The target is a protein from an unclassified Chloroflexota bacterium, annotated as containing a mycothiol-dependent maleylpyruvate isomerase metal-binding domain. The site is a largely helical surface near its C-terminus, together with nearby loops.

Target sequence: MTALLERVAESWREFRGSVREDDLARVTSAGWRVRDLLAHVVGWEAETARRLAVFRHDGVQLEPLLPVDEFNSDSVSRYARLSATTLLDELDRTHRALVAEVGSLSDEQLRENGAWAAAIVAGNTFEHYAEHRQELPR

Starting nanobody: QVQLVESGGGLVQAGGSLRLSCAASGFTIIGAYMYWYRQAPGKEREWVAAINDDGDFIEYADSVKGRFTISRDNAKNTVYLQMNSLKPEDTAVYYCYVPKQQNYWGQGTQVTVSA

This is the structural model for those sequences.
């Protein structure tokens, strides 16, 4: 538990610290606006928290509800009209909710089925931030 | 695009060995947890083995512990499953799996163990 949360926290601090409010309209080398990248991260962290809650309650390893491209489009659309400040607040709130959901798992649940829960956290936090590192403005 | 391609399956006598490979493309396995699952006819997919990003966490399902070994070769972007002392009960399609934004699955490779 503690080592996973420490990796998440350290990678979050780096990821979050690389983005400021006045960066959100900038277009990355990949053609995304920074705000669309943030919406993409919000969407996947919220989905991960939902999957972990089901796992904690029912022991079920859910598939994500939508194909990747459709999910990403929905996330971008969902946050498209937020101000930069409100989007950053939502990013911070969603991440805190994910961290809280990880902390609600028992150590046994965290280890089950080859540490599946730890793996989806990793894939949607520190591994995910690393995948987008070159697109970040700072 | 994330792709996982399994190979190395086949027909083998009970007590024999096979080595499965999972070649990944569209991402590096460095920093990723990698998994083997299997599915026998008429059964649900079941977890077999897991290895974490740097190889210091390795776990197996009880039914294969001591007989199967998962390993990774980051330079080749490939994960392996060495299967020894094979039993008819090990007959299944074996899948490589990585939990990213989505659960990415390979196409599977058939392992058939004859009595």
């Amino acid at each position: 538990m503690t080592a996973l949360l420490e990796r998440v926290a350290e990678s979050w601090r780096e990821f979050r610290g690389s983005v400021r409010e006045d960066d959100l309209a900038r277009v990355t080398s990949a053609g995304w606006r920074v705000r669309d990248l943030l919406a993409h991260v919000v969407g996947w962290e919220a989905e991960t928290a939902r999957r972990l809650a089901v796992f904690r309650h029912d022991g079920v390893q859910l598939e994500p509800l939508l194909p990747v491209d459709e999910f990403n489009s929905d996330s971008v659309s969902r946050y498209a009209r937020l101000s930069a400040t409100t989007l950053l607040d939502e990013l911070d709130r969603t991440h805190r909710a994910l961290v809280a959901e990880v902390g609600s798992l028992s150590d046994e649940q965290l280890r089950e089925n080859g540490a599946w829960a730890a793996a989806i956290v990793a894939g949607n936090t520190f591994e995910h931030y690393a995948e987008h590192r070159q697109e970040l403005p700072r | 695009q994330v792709q996982l391609v399994e190979s190395g399956g086949g027909l083998v006598q009970a007590g024999g060995s096979l080595r499965l490979s999972c070649a990944a493309s569209g991402f590096t396995i460095i920093g990723a947890y990698m998994y083997w699952y299997r599915q026998a006819p008429g059964k649900e997919r079941e977890w077999v083995a897991a290895i974490n990003d740097d190889g210091d966490f390795i776990e197996y399902a009880d039914s294969v512990k001591g007989r199967f070994t998962i390993s990774r070769d980051n330079a080749k972007n490939t994960v392996y499953l060495q299967m020894n002392s094979l039993k008819p009960e090990d007959t299944a399609v074996y899948y490589c799996y990585v939990p990213k934004q989505q659960n990415y699955w390979g196409q599977g490779t058939q392992v058939t163990v004859s009595a």

Numbering runs sequentially along each chain, without an antibody scheme. The structures and binding effects may be plausible, but all are computed rather than measured. Each round alters the best design so far, called the template.

Round 1 changes the nanobody's asparagine 103 to aspartate, in CDR3, where the amide hydrogen bonds to the target's Arg51 and Glu63. The mutation is expected to enhance affinity greatly. Asp103 forms a salt bridge with Arg51 and rests against Pro64. The charge pairing probably outweighs the loss of the Glu63 bond and of a salt bridge between binder Asp53 and target Arg7. Asp103 stays.

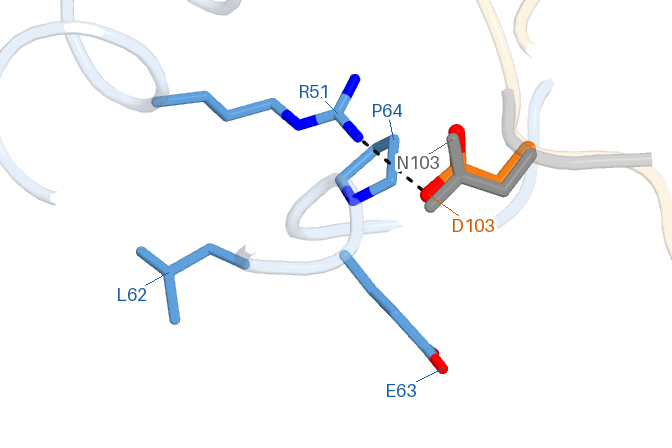
Asparagine 103 to aspartate near Arg51, Glu63 and Pro64, with the old side chain gray, the new one orange and target residues blue. Throughout, dashed lines are the polar contacts of just the one model drawn; the text goes by what most predictions agree on, which may be fewer bonds.

Round 2 combines glutamate 59 to aspartate in CDR2 with proline 99 to valine and lysine 100 to arginine in CDR3. The old residues respectively graze the target's Gly114, lean on Ile120 and pair with Glu131. This design is predicted to bind better. Asp59 remains peripheral, Val99 and Arg100 preserve their predecessors' contacts, and neighboring Gln101 and Gln102 gain packing against target Asn124 and Trp44. CDR3 may sit more snugly, though no single mutation can be credited. All three join the template.

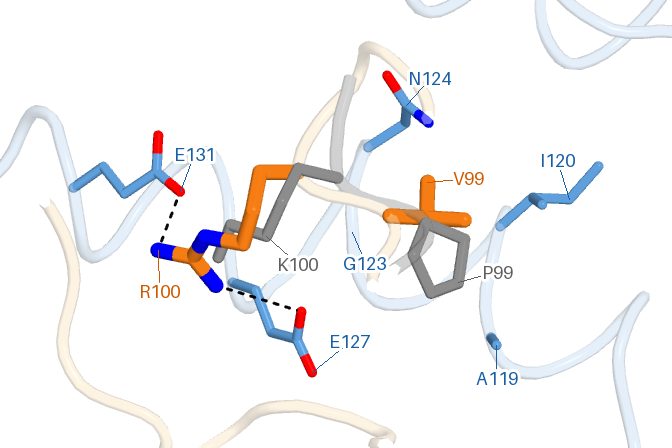
Proline 99 to valine and lysine 100 to arginine near Ile120, Asn124 and Glu131.

Round 3 takes alanine 50 to tyrosine in CDR2 and valine 99 to isoleucine. Ala50 lies against the target's Gly114, and Val99 against Ile120. The pair comes out far behind in the prediction, with no reliable binding arrangement. Both side chains grow, so crowding is a reasonable guess.

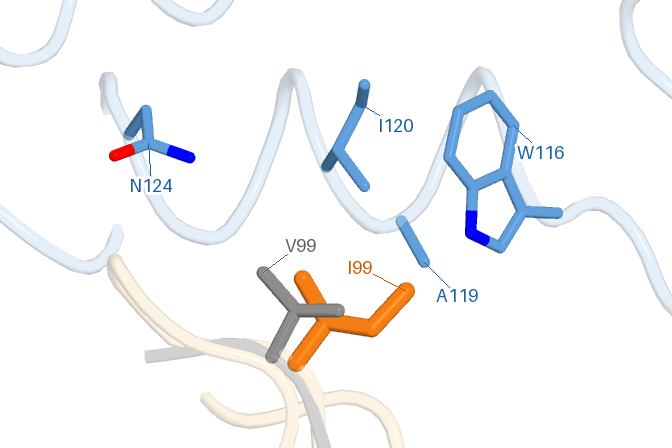
Valine 99 to isoleucine near Trp116, Ala119 and Ile120.

In round 4, CDR3 receives aspartate 103 to glycine and tyrosine 104 to phenylalanine. Asp103 holds the Arg51 salt bridge, while Tyr104 only brushes target Val68. Predicted affinity is sharply reduced. Gly103 offers just a backbone bond to Glu63, Phe104 has no lasting contact, and binder Tyr97 leaves target Trp116. Given round 1, the missing salt bridge is the likelier cause.

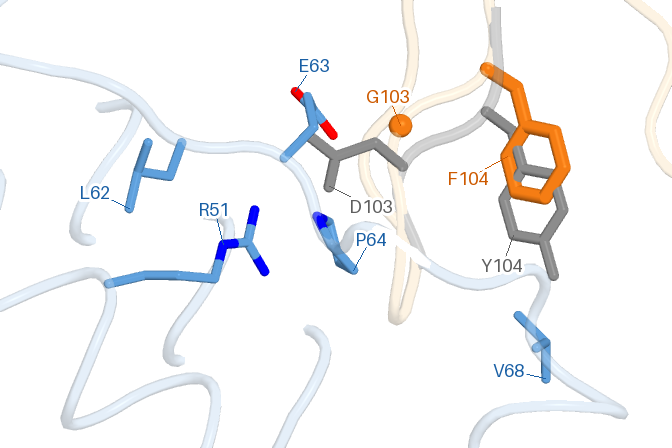
Aspartate 103 to glycine and tyrosine 104 to phenylalanine near Arg51, Glu63 and Val68.

Round 5 tries arginine 100 to tyrosine and glutamine 102 to isoleucine. Arg100 pairs with the target's Glu131; Gln102 touches Trp44, Pro64 and Val68 and bonds to the Leu66 backbone. By the model, the result is much less likely to bind. Tyr100 still hydrogen bonds to Glu131 and Ile102 keeps the packing, but the charge pair and the Leu66 bond disappear, as does binder Gln101's bond to Gly123. Weaker polar anchoring may explain it.

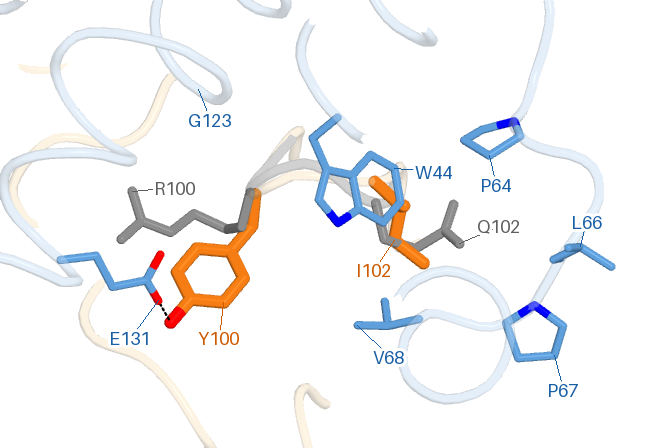
Arginine 100 to tyrosine and glutamine 102 to isoleucine near Glu131, Trp44, Pro64 and Val68.

Round 6 pairs tyrosine 97 to phenylalanine, also in CDR3, with arginine 100 to asparagine. Tyr97 both packs against and hydrogen bonds to target Trp116, and Arg100 engages Glu131. The combination is computed to be strongly unfavorable. Without a hydroxyl, Phe97 hardly reaches Trp116, while Asn100 bonds only through its backbone, to Asn124. Either loss could be responsible.

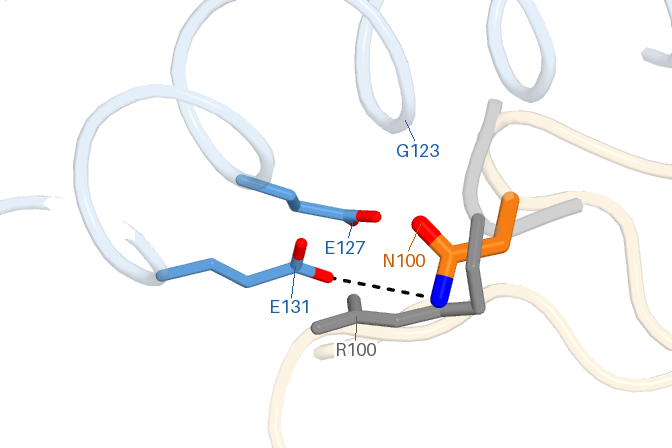
Arginine 100 to asparagine near Gly123, Glu127 and Glu131.

Round 7 introduces tyrosine 35 to isoleucine in CDR1 and tyrosine 97 to serine. Tyr35 bonds to the target backbone from Gly114 through Trp116 and packs against Gly114 and Ala119; Tyr97 holds Trp116. The design is predicted to bind much worse. Ile35 merely grazes Gly114, Ser97 loses touch, and framework Tyr37 gives up its bond to target Gln61. The smaller side chains apparently cannot match tyrosine's reach and hydrogen bonding.

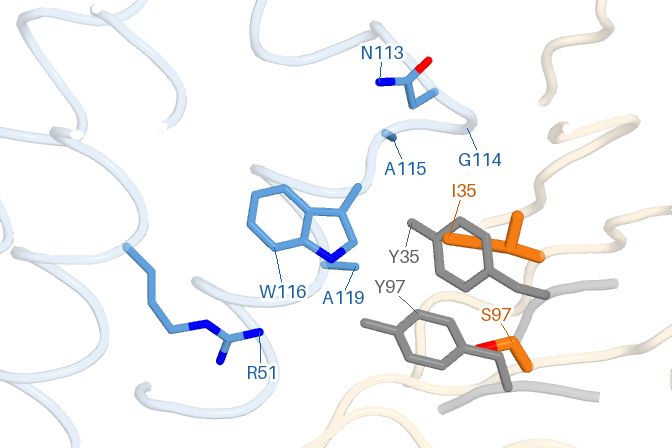
Tyrosine 35 to isoleucine and tyrosine 97 to serine near Gly114, Ala115, Trp116 and Ala119.

Round 8 changes tyrosine 33 to aspartate in CDR1 and aspartate 54 to histidine in CDR2. Tyr33 covers target Ala119, whereas Asp54 has no consistent partner. A large reduction in affinity is expected, and the model cannot place the nanobody with confidence. A short, charged side chain is probably a poor cover for that nonpolar patch.

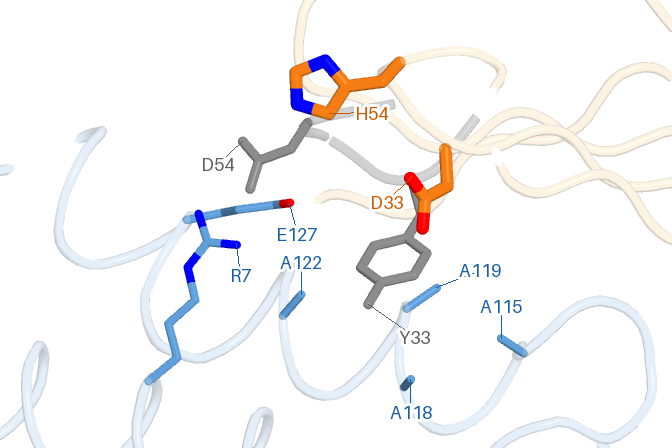
Tyrosine 33 to aspartate and aspartate 54 to histidine near Ala119, Ala122 and Glu127.

Round 9 brings glycine 31 to alanine in CDR1, alanine 50 to leucine and aspartate 53 to arginine in CDR2. Gly31 skims the target's Glu127, Ala50 meets Gly114, and Asp53 has no stable contact in this template. The prediction puts the trio far behind, without a trustworthy complex. Bulk at 50 or repulsion between Arg53 and target Arg7 could contribute, but there are no contacts to check.

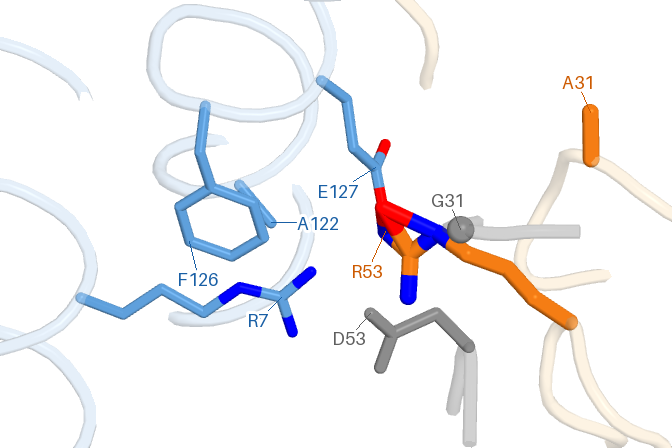
Aspartate 53 to arginine and glycine 31 to alanine near Arg7, Phe126 and Glu127.

Round 10 tests glycine 31 to asparagine and tyrosine 33 to tryptophan, at the positions facing target Glu127 and Ala119. Predicted binding is about the same. Asn31 stays marginal, and Trp33 spreads over Ala115, Ala118, Ala119 and Ala122. The patch seems to accept a larger ring without rewarding it, and the template is unchanged.

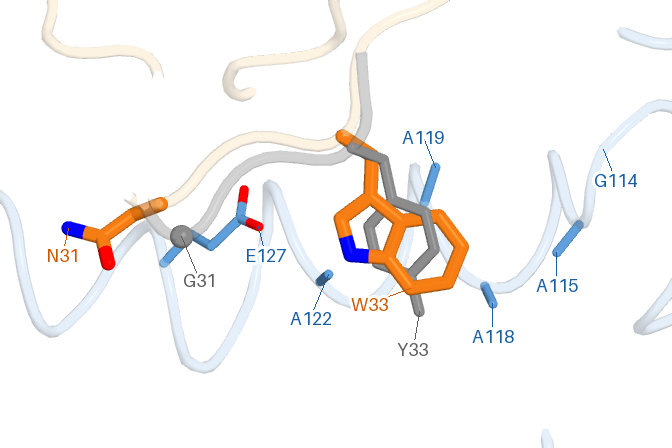
Tyrosine 33 to tryptophan and glycine 31 to asparagine near Ala115, Ala118, Ala119, Ala122 and Glu127.

Round 11 makes tyrosine 33 to lysine and alanine 50 to glycine, replacing the residues on target Ala119 and Gly114. This is computed to be highly unfavorable. Lys33 only brushes Glu127, Gly50 loses contact, and the binder's Tyr35 and Phe57 both loosen their hold around Gly114. Removing the ring and the methyl group probably leaves this region poorly filled.

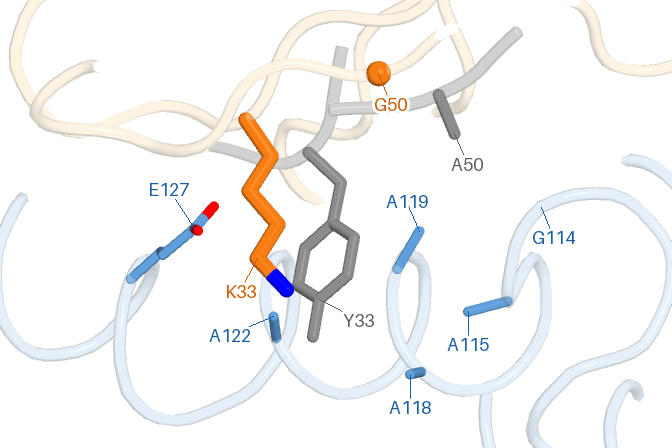
Tyrosine 33 to lysine and alanine 50 to glycine near Gly114, Ala119 and Glu127.

Round 12 combines glycine 31 to leucine with glutamine 102 to glycine. Gly31 is just within reach of target Glu127, while Gln102 contacts Trp44, Pro64, Val68 and the Leu66 backbone. The pair comes out ahead in the prediction. Neither new residue makes much contact, but Arg100 gains a backbone bond to Asn124, Tyr104 settles on Val68, and Asp103 no longer crowds the like-charged Glu63. Glycine may let CDR3 relax, though Leu31 could share the credit. Both are kept. Gln102's bond looks dispensable, which shifts suspicion in round 5 toward the loss of Arg100.

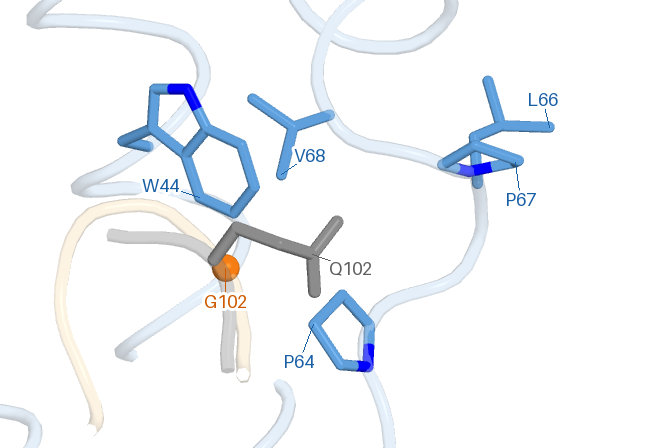
Glutamine 102 to glycine near Trp44, Pro64, Leu66 and Val68.

Round 13 takes alanine 32 to leucine in CDR1 and aspartate 54 to asparagine. Ala32 scarcely meets target Glu127, and Asp54 has no regular partner. These mutations are expected to enhance affinity. Leu32 packs against Glu127, Gln101 gains a hydrogen bond to it, and binder Asp53 is no longer close to its negative charge. Asn54 remains out of contact. A better fit around Glu127 is the likely reason, perhaps helped by removing an acid, and both carry forward.

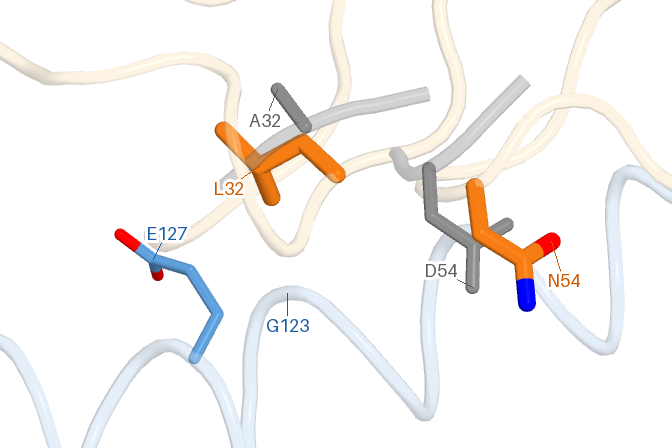
Alanine 32 to leucine and aspartate 54 to asparagine near Gly123 and Glu127.

Round 14 tries tyrosine 33 to phenylalanine and phenylalanine 57 to asparagine in CDR2. Tyr33 now covers the target's Ala118, Ala119 and Ala122, and Phe57 lies on Gly114 and Ala115. The model finds binding far less likely. Phe33 retains the alanine contacts, but Asn57 loses the loop, so the missing ring at 57 is the stronger suspect.

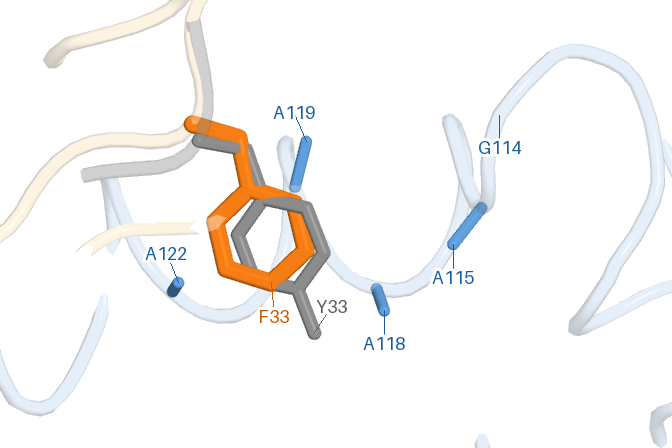
Tyrosine 33 to phenylalanine near Ala118, Ala119 and Ala122.

Round 15 makes alanine 50 to leucine alone, opposite target Gly114. The nanobody is predicted to bind far worse. Leu50 still touches Gly114, but Phe57 comes off the loop and Tyr37 loses its bond to Gln61. The larger side chain seems to prop the surfaces apart, which could also account for rounds 3 and 9.

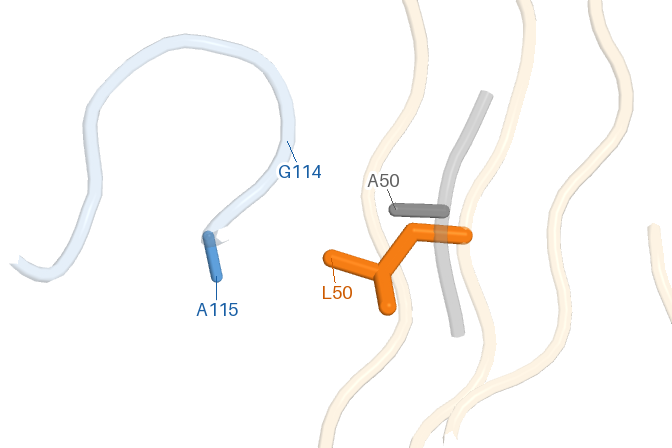
Alanine 50 to leucine near Gly114 and Ala115.

Round 16 joins tyrosine 33 to tryptophan with arginine 100 to serine. Tyr33 sits on the alanine patch, while Arg100 pairs with target Glu131 and bonds through its backbone to Asn124. Expected affinity falls steeply. Trp33 still covers alanines and Ser100 hydrogen bonds to both partners, but the salt bridge is gone, along with Gln101's bond to Glu127. Since an earlier template tolerates Trp33, the lost charge probably matters most.

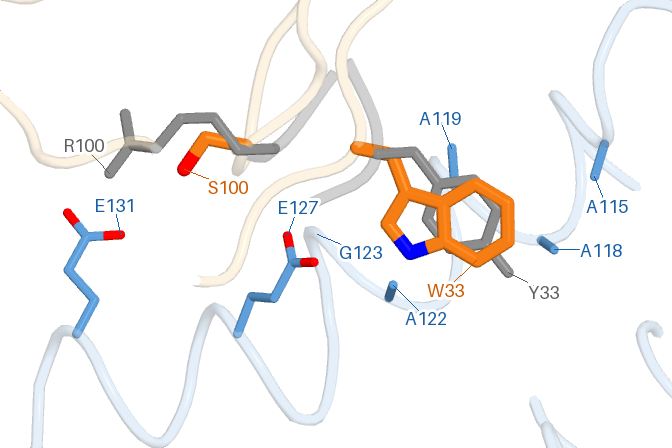
Tyrosine 33 to tryptophan and arginine 100 to serine near Ala118, Ala119, Glu127 and Glu131.

Round 17 changes leucine 32 to phenylalanine, where the leucine rests on target Glu127. The mutation is computed to be unfavorable. Phe32 reaches Glu131 as well, but the binder's Leu31, Tyr33 and Val99 each lose some packing, and Asp53 again approaches Glu127. The ring appears to displace its neighbors.

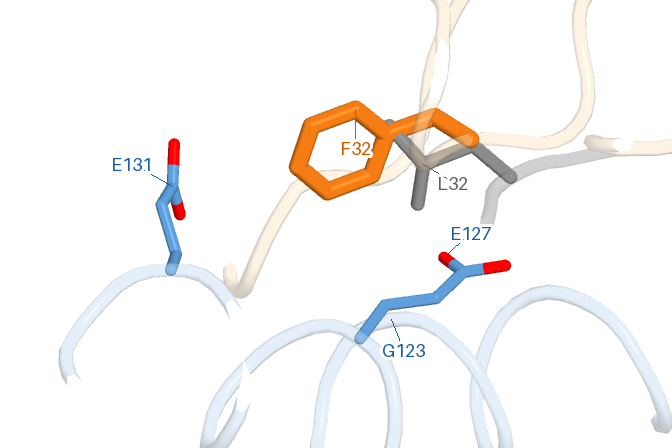
Leucine 32 to phenylalanine near Gly123, Glu127 and Glu131.

The best design is therefore the template from round 13, with Leu31, Leu32, Asn54, Asp59, Val99, Arg100, Gly102 and Asp103. It is predicted to bind far better than the starting nanobody, through a confidently modelled interface.

Final sequence: QVQLVESGGGLVQAGGSLRLSCAASGFTIILLYMYWYRQAPGKEREWVAAINDNGDFIDYADSVKGRFTISRDNAKNTVYLQMNSLKPEDTAVYYCYVVRQGDYWGQGTQVTVSA

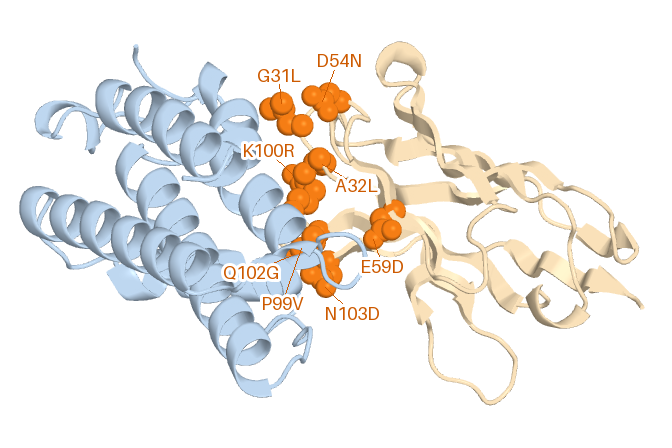
The final complex, with the target pale blue, the binder pale orange and side chains that differ from the start as orange spheres.

For this target, the predictions favor a CDR3 anchored by complementary charges: aspartate at 103 for the target's Arg51, and a positive residue at 100 for Glu131. Nearby, they favor tyrosine at 97 on Trp116, valine at 99 against Ala119 and Ile120, and the retained Gln101 bonding to Gly123 and Glu127, while 102 can be glycine. Over the target's Gly114 loop and adjoining alanines, they favor tyrosine at 35, aromatic rings at 33 and 57, and alanine at 50. Leucines at 31 and 32 fit beside Glu127.

The clearest things to avoid, each tested alone, are leucine at 50 and phenylalanine at 32. Paired mutations also argue against neutral residues at 100, charges at 33, glycine at 50, and giving up Tyr35, Phe57 or Tyr97.